# Designing a minibinder for a VOC family protein

The target is a VOC family protein from an Acidimicrobiia bacterium.

Target sequence: MFEGNVLVPMLPASDIDRAKSFYADKLGMKPIAERDGDLRYEAGGGWFIVYPSGSAGTNQATAATWEIEDIDAAVTEMKSRGVEFQDFEIEGMEMENSILTSPTGARAAWFFDSERNILGLMQQPV

Starting binder sequence: MKIRIKLIGKGLTERNLAELLYEFMYFIAEGYRRNGERLPEEEEELYEQARDFQQEVRSEASQ

Here is the predicted structure of the unmutated complex.
Amino acid sequence: MFEGNVLVPMLPASDIDRAKSFYADKLGMKPIAERDGDLRYEAGGGWFIVYPSGSAGTNQATAATWEIEDIDAAVTEMKSRGVEFQDFEIEGMEMENSILTSPTGARAAWFFDSERNILGLMQQPV
Amino acid sequence: MKIRIKLIGKGLTERNLAELLYEFMYFIAEGYRRNGERLPEEEEELYEQARDFQQEVRSEASQ
């Protein structure tokens, strides 16, 4: 019933100033608005919010994922800005340059923001 | 194909990994569905293994 309505993702932060610095310095993102301590960021024709919360860092799952067109370029740039990606080994899937590749060529990488939200980058096979 | 995990990096827990792998399999499956295609057998096997792993880890956390 909500197909015509905007859904606004919300990401908790225990230190909003630290979050603002992370998104600016590490991800190259500038808020489109700041309101009552909240940070609003543009995302793919919509927006998401980073907000003060004591619940930051408690989500065990990925909080949000960008579907992108060039994950190699993105990971390389983010590493140059100091982002630490999560490396691991899974039998059956290759990881190189912190990018996990599925048998059919889909690719993904994960990192924490400053507030311990797990964020992802994903790319469909070319 | 079997999912075997060796954590090498910092910060990720087994619970975090189970959740993100399931999400990745879902993303892959969505790509095929978007194109009107069936998920290849090898990807379907990984999807099922990731789902089973996620359920197993969630069951352990509730104990």
């Amino acid at each position: 019933m909500f197909e015509g309505n905007v859904l606004v993702p919300m990401l908790p932060a225990s230190d909003i100033d630290r979050a603002k610095s992370f998104y600016a310095d590490k991800l190259g993102m500038k808020p489109i608005a700041e309101r009552d301590g909240d940070l609003r960021y543009e995302a793919g024709g919509g927006w998401f919010i980073v907000y003060p919360s004591g619940s930051a860092g408690t989500n065990q799952a990925t909080a949000a994922t960008w579907e992108i067109e060039d994950i190699d370029a993105a990971v390389t740039e983010m590493k140059s800005r100091g982002v630490e990606f999560q490396d691991f080994e899974i039998e059956g899937m290759e990881m190189e340059n912190s990018i996990l590749t599925s048998p059919t060529g889909a690719r993904a990488a994960w990192f924490f923001d400053s507030e311990r939200n797990i964020l992802g980058l994903m790319q469909q096979p070319v | 194909m079997k999912i075997r995990i060796k954590l090498i990096g910092k910060g990720l827990t087994e619970r975090n990994l189970a959740e993100l792998l399931y999400e990745f399999m879902y993303f892959i499956a969505e790509g095929y569905r978007r194109n009107g295609e069936r998920l290849p057998e090898e990807e379907e096997e990984l999807y099922e293994q990731a789902r089973d792993f996620q359920q197993e880890v969630r069951s352990e956390a509730s104990q």

All structures and binding outcomes described here come from computation, not measurement.

## The first helix and the edge strand

The first variant puts phenylalanine in place of Leu17 and serine in place of Leu20, both in the binder's first helix. It ranks far worse than the starting design, which remains the baseline. Both leucines originally rest on the target's Phe88, and Leu20 also reaches its Trp110. The variant cannot be placed reliably on the target, so its contacts are unknown. A bulky ring could crowd this aromatic surface, or a hydroxyl could be costly to bury there.

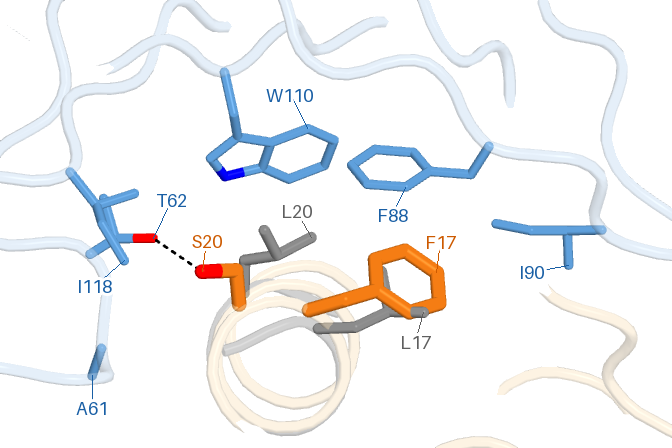
Phenylalanine in place of Leu17 and serine in place of Leu20 near target Phe88 and Trp110, with old side chains gray, new ones orange and target residues blue. These views use one predicted model apiece and draw its polar contacts as dashes; the text counts only contacts that most of the models share.

With arginine in place of Lys6 and alanine in place of Leu20, predicted affinity is essentially unchanged, and the baseline stands. In the binder's strand, Arg6 keeps the backbone pairing with target Glu89, which needs no particular side chain. Ala20 retains target Trp110 but gives up Phe88, now met by binder Ile8. A large side chain at position 20 appears dispensable.

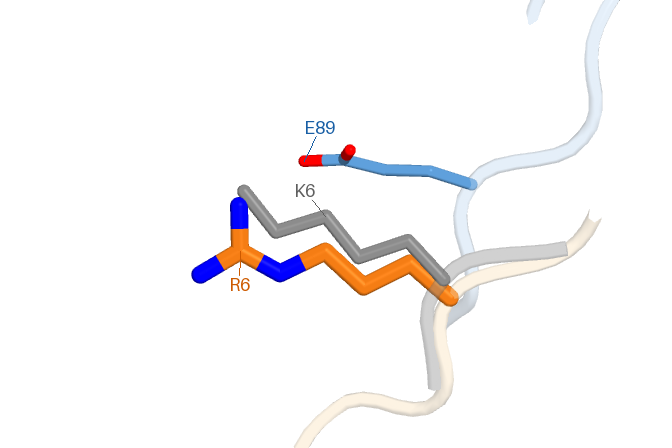
Arginine in place of Lys6, beside target Glu89.

Threonine in place of Ile5, alanine in place of Leu20 and arginine in place of Asn35 are together predicted to stabilize the complex. This variant becomes the baseline. Thr5, in the strand, only grazes target Ile90, where isoleucine packed, and Ala20 again keeps just Trp110. Arg35, late in the first helix, gains a faint contact with target Gln124 and Pro125. Binder Ile8 takes over from Gly9 in pairing with target Asp87 and settles against Phe88, but much of that shift also occurs in the preceding variant, so the contacts do not clearly explain the gain.

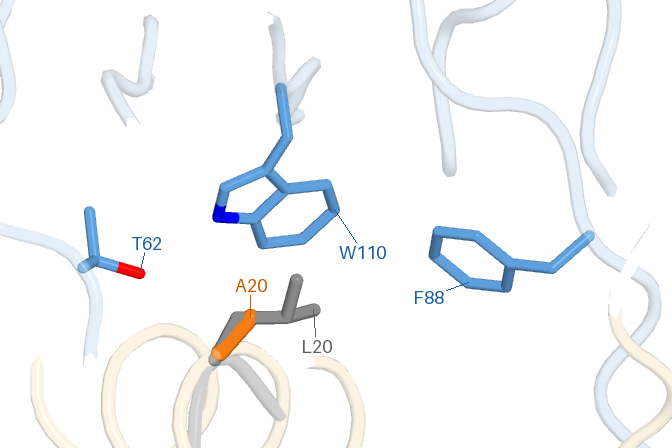
Alanine in place of Leu20, with target Thr62, Phe88 and Trp110.

## The connecting loop and the start of the first helix

The next variant has serine in place of Gly9 and phenylalanine in place of Leu12, in the loop after the binder's strand. Predicted affinity rises, and both mutations join the baseline. Where glycine had no lasting contact, Ser9 hydrogen-bonds to target Gln86 and the backbone of Asp87. Phe12 keeps leucine's contacts with target Gln86, Phe88, Phe112 and Ile118, and extends to Trp110. Serine plausibly fastens the loop while the ring fills an aromatic hollow more fully, though their shares cannot be separated.

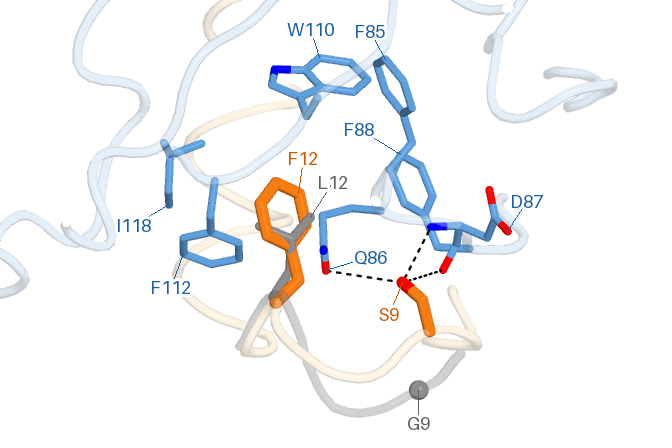
Serine in place of Gly9 and phenylalanine in place of Leu12, among target Gln86, Asp87, Phe88, Trp110 and Phe112.

Glutamine in place of Asn16, with lysine in place of Glu37, makes the design less likely to bind, by the model. Asn16, early in the first helix, hydrogen-bonds to both the backbone and side chain of target Gln60. The longer glutamine lies against Gln60 without these bonds, and binder Phe12 loses target Phe88. Loop position 37 has no steady contact either way, which points to a misplaced amide, although the charge reversal could act at a distance.

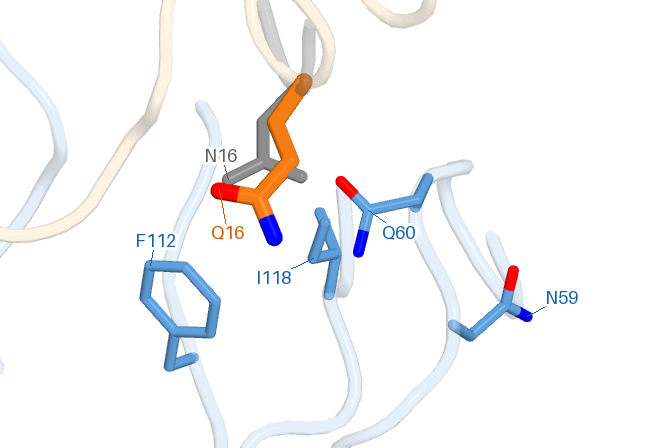
Glutamine in place of Asn16, near target Gln60 and Ile118.

A variant with leucine in place of Gly11 and serine in place of Ala20 is predicted to destabilize the complex severely. Yet both residues add contacts: Leu11 lies along target residues 84 to 86 and Phe112, and Ser20 hydrogen-bonds to target Thr62 while staying on Trp110. Elsewhere, binder Phe12 and Phe24 lose target Phe88 and Met93, respectively. The loop may need glycine's flexibility, or a hydroxyl may suit the surface at Trp110 poorly.

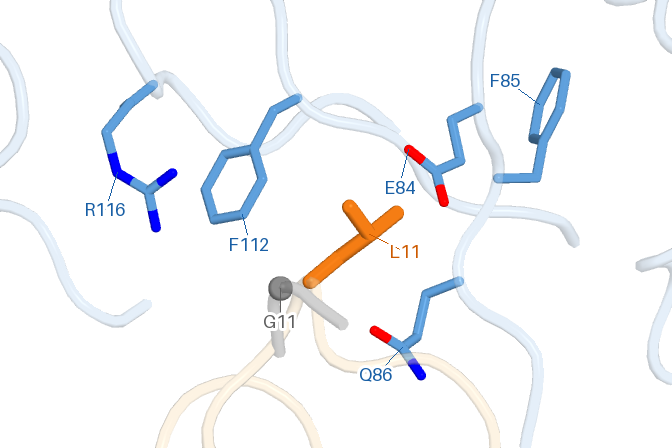
Leucine in place of Gly11, beside target Glu84, Phe85, Gln86 and Phe112.

Glycine in place of Lys10, glutamine in place of Arg15 and glutamine in place of Asn16 leave the ranking about level and are not retained. Gln15 touches target Gln60 as arginine did, while Gln16 again forfeits the hydrogen bonds to it. New backbone bonds from binder Gly10 and Gly11 to target Gln86, and a bond from binder Glu23 to target Trp110, may compensate.

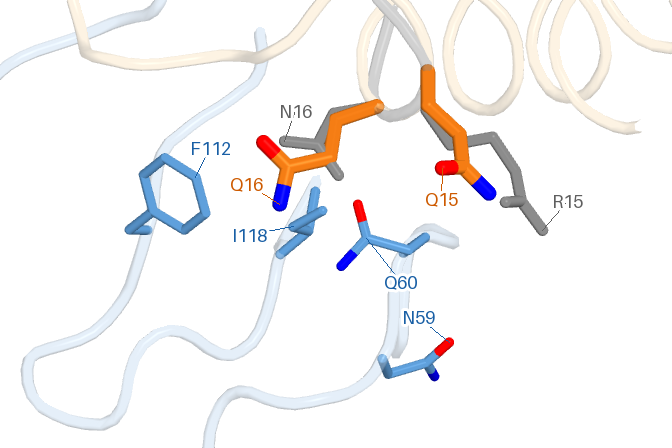
Glutamines in place of Arg15 and Asn16, with target Gln60, Phe112 and Ile118.

## The amino terminus and the far end of the first helix

With histidine in place of Arg4 and tyrosine in place of Arg35, predicted affinity falls. His4, just before the strand, preserves the backbone pairing and packing with target Glu91. Tyr35 loses arginine's light touch on target Gln124 and Pro125. These small differences explain little, though removing positive charge could weaken attraction to an acidic target.

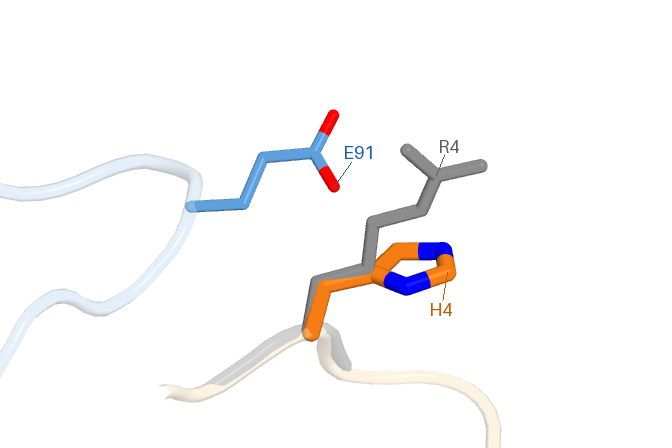
Histidine in place of Arg4, beside target Glu91.

Lysine in place of Arg4, tryptophan in place of Phe27 and glycine in place of Glu43 make no clear difference to predicted affinity, so the baseline holds. Lys4 still pairs with target Glu91. Trp27 covers the same target patch as phenylalanine, Glu67 and residues 122 to 124, and hydrogen-bonds to Glu67, which loses its salt bridge to binder Arg34. In the second helix, Gly43 gives up the bonds to target Ser102 and Thr104. Either gains offset losses, or these polar contacts contribute little.

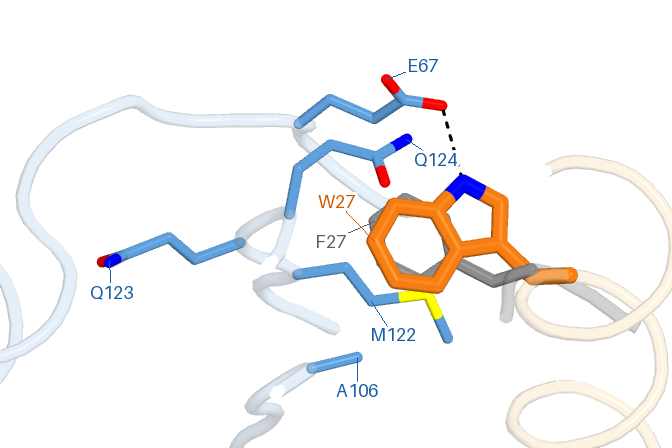
Tryptophan in place of Phe27, with target Glu67, Met122 and Gln124.

## The aromatic hollow

The variant carrying leucine in place of each of Ile3, Ile8 and Phe12 ranks worse. Leu3 still meets target Ile90, and Leu8 still runs along target residues 87 to 89. Leu12, however, falls short of target Trp110, and binder Ser9 loses its hydrogen bond to target Gln86. The missing ring is the likeliest cause, though it is not tested alone.

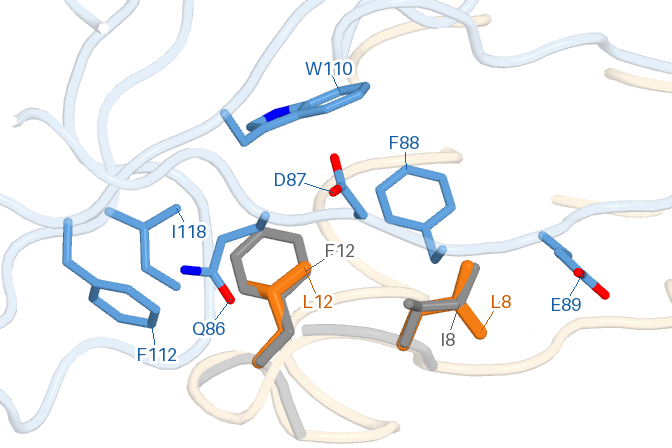
Leucines in place of Ile8 and Phe12, near target Asp87, Phe88 and Trp110.

Leucine in place of Phe12, now with lysine in place of Glu19 and glutamine in place of Arg35, is predicted to destabilize the complex. The same contacts with target Trp110 and Gln86 disappear. Lys19, in the first helix, keeps target Ala61 and adds Gln60, while Gln35 has no stable partner. The repeated pattern strengthens the case for phenylalanine at position 12.

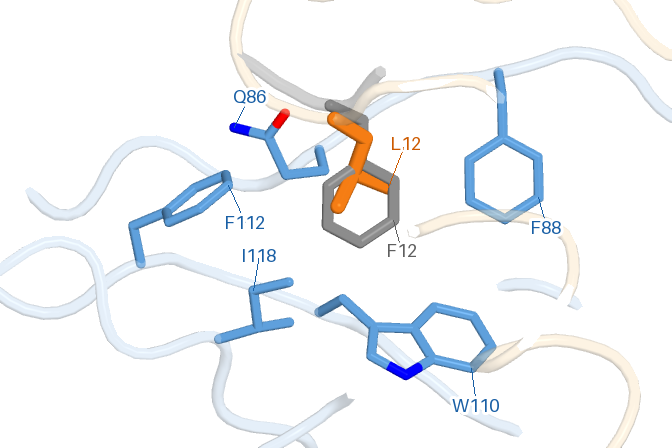
Leucine in place of Phe12, among target Phe88, Trp110, Phe112 and Ile118.

## The second helix

Given glutamine in place of Gly31 and phenylalanine in place of Leu46, the design is about as likely to bind, by the model, and neither mutation is kept. Gln31, in the first helix, turns a glancing contact with target Gln124 into a hydrogen bond. Phe46, in the second, spreads from target Pro103 onto Gly92 and Met93. Meanwhile binder Phe24 loses Met93 and binder Phe27 loses its bond to Gln124, so the new contacts seem merely to replace old ones.

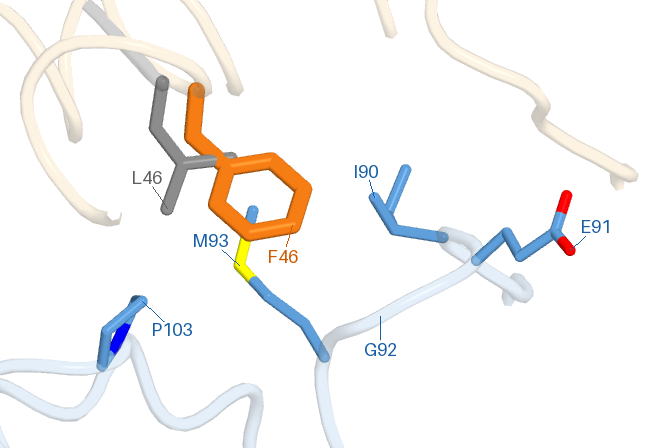
Phenylalanine in place of Leu46, beside target Gly92, Met93 and Pro103.

Arginine in place of Lys6, glutamine in place of Arg15 and aspartate in place of Glu43 leave predicted affinity steady and the baseline unchanged. Arg6 adds a salt bridge to target Glu89, and Gln15 stays against target Gln60. The shorter Asp43 still bonds to the side chain of target Thr104, but no longer to its backbone or to Ser102. Competition from water may limit the worth of such polar contacts.

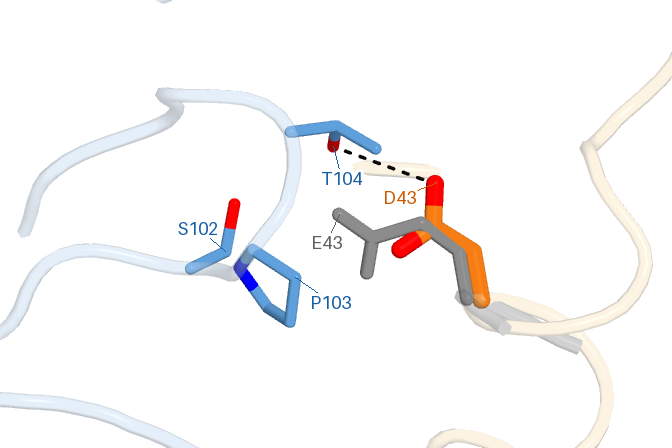
Aspartate in place of Glu43, with target Ser102, Pro103 and Thr104.

## Along the strand and the first helix

Another variant combines phenylalanine in place of Leu7, serine in place of Asn16 and glutamine in place of Leu46. Predicted affinity falls sharply. Ser16 keeps the bond to the backbone of target Gln60 but loses the one to its side chain, along with the contact to Ile118. Phe7, like leucine, hardly meets the target, yet neighboring Ile8 loses its pairing with target Asp87. Gln46 remains on target Pro103. An undersized residue at 16 and a disturbed strand could both contribute.

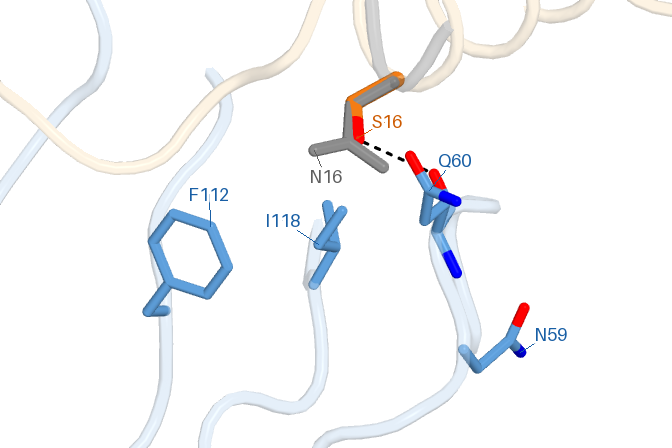
Serine in place of Asn16, near target Gln60 and Ile118.

Methionine in place of Arg4, leucine in place of Gly31 and arginine in place of Glu42 rank on a par with the baseline and are not carried forward. Met4 maintains the pairing with target Glu91, so a positive charge is not essential there. Leu31 leans on target Gln124, and Arg42, in the second helix, touches target Pro103 as glutamate did. The added packing may be offset by the lost links from binder Phe27 to Gln124 and binder Arg34 to target Glu67, a hydrogen bond and a salt bridge.

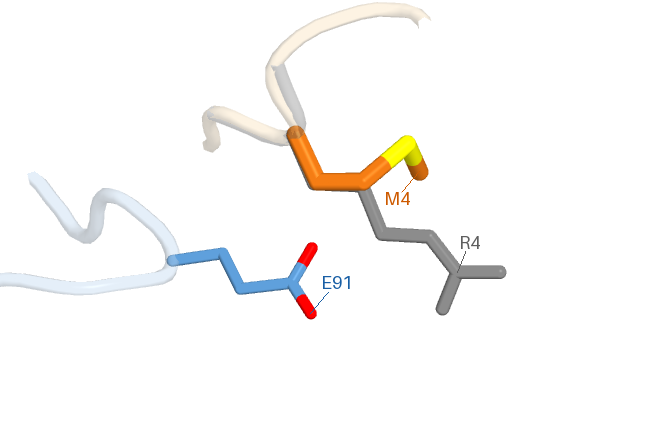
Methionine in place of Arg4, beside target Glu91.

Asparagine in place of Lys10, arginine in place of Glu19 and histidine in place of Leu21 make binding much less likely, by the model. Asn10 gains a backbone bond to target Gln86, and Arg19 stays on target Ala61. Leu21 spans target Phe88 and Ile90 from the first helix, whereas histidine reaches only Ile90, and packing loosens at binder Ile3, Arg4 and Ile8. A polar ring probably suits this hydrophobic seam badly, although positive charge at 19 may also hurt.

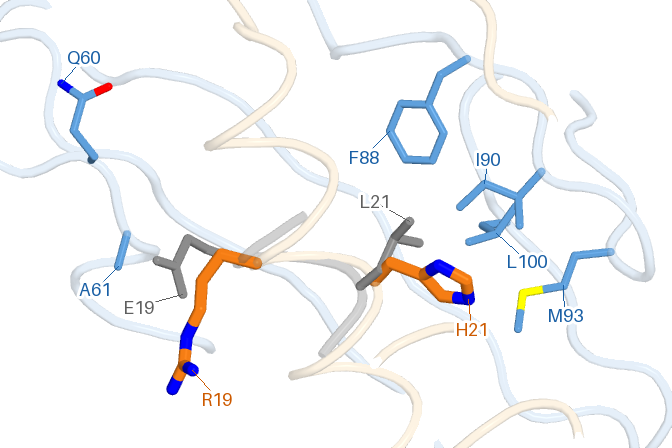
Arginine in place of Glu19 and histidine in place of Leu21, with target Ala61, Phe88 and Ile90.

With aspartate in place of Ser9, histidine in place of Thr13 and asparagine in place of Arg34, the design ranks far worse. None of the new residues holds a contact. Gone are the bonds from Ser9 to target Gln86 and Asp87, the slight touch of loop residue Thr13 on target Gln60, and the salt bridge from Arg34 to target Glu67. Binder Ile8 also comes unpaired from Asp87. Since that salt bridge is lost without penalty in other variants, repulsion between Asp9 and target Asp87 is a more plausible cause.

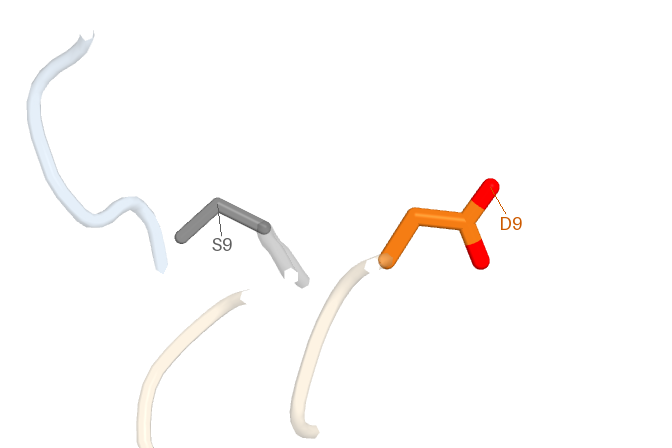
Aspartate in place of Ser9, with the old binder laid onto the new pose and no target residue close enough to draw.

## What the target wants from a binder

The best design is the baseline set by the fourth variant, carrying Thr5, Ser9, Phe12, Ala20 and Arg35. It ranks far better than the starting design, and its interface is predicted with confidence.

Final binder sequence: MKIRTKLISKGFTERNLAEALYEFMYFIAEGYRRRGERLPEEEEELYEQARDFQQEVRSEASQ

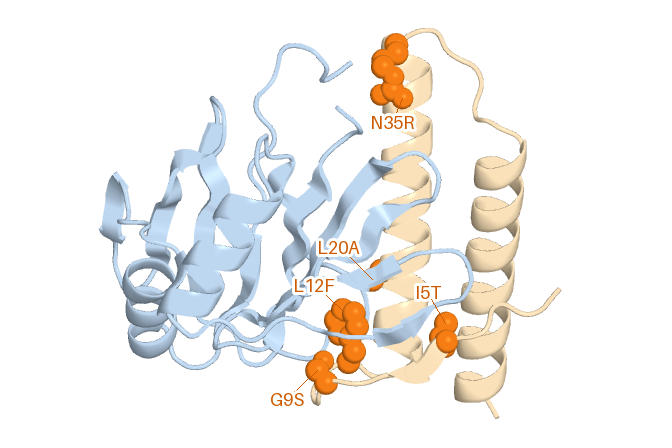
The final complex, with the target pale blue, the binder pale orange and side chains that differ from the start as orange spheres.

The predictions favor a binder whose backbone, at positions 4, 6, 8 and 9, pairs with the target's edge at Glu91, Glu89 and Asp87. In the following loop they favor a small, neutral hydrogen-bonding residue at 9, glycine at 11 and an aromatic ring at 12 that reaches target Trp110.

Along the first helix, the preferred pattern is asparagine at 16 for target Gln60, leucines at 17 and 21 around target Phe88, and a nonpolar residue at 20, where alanine suffices. Binder Phe24 makes broad contact around target Trp110 and Met122 but is never varied, while position 27 accepts phenylalanine or tryptophan. Binder positions 6, 15, 31, 42 and 43 tolerate the mutations tried, without predicted benefit.

The predictions argue against an acid at 9, serine at 16 or 20, histidine at 21 and perhaps positive charge at 19 or loss of Arg35. Because every variant carries several mutations, each single-residue preference remains an inference.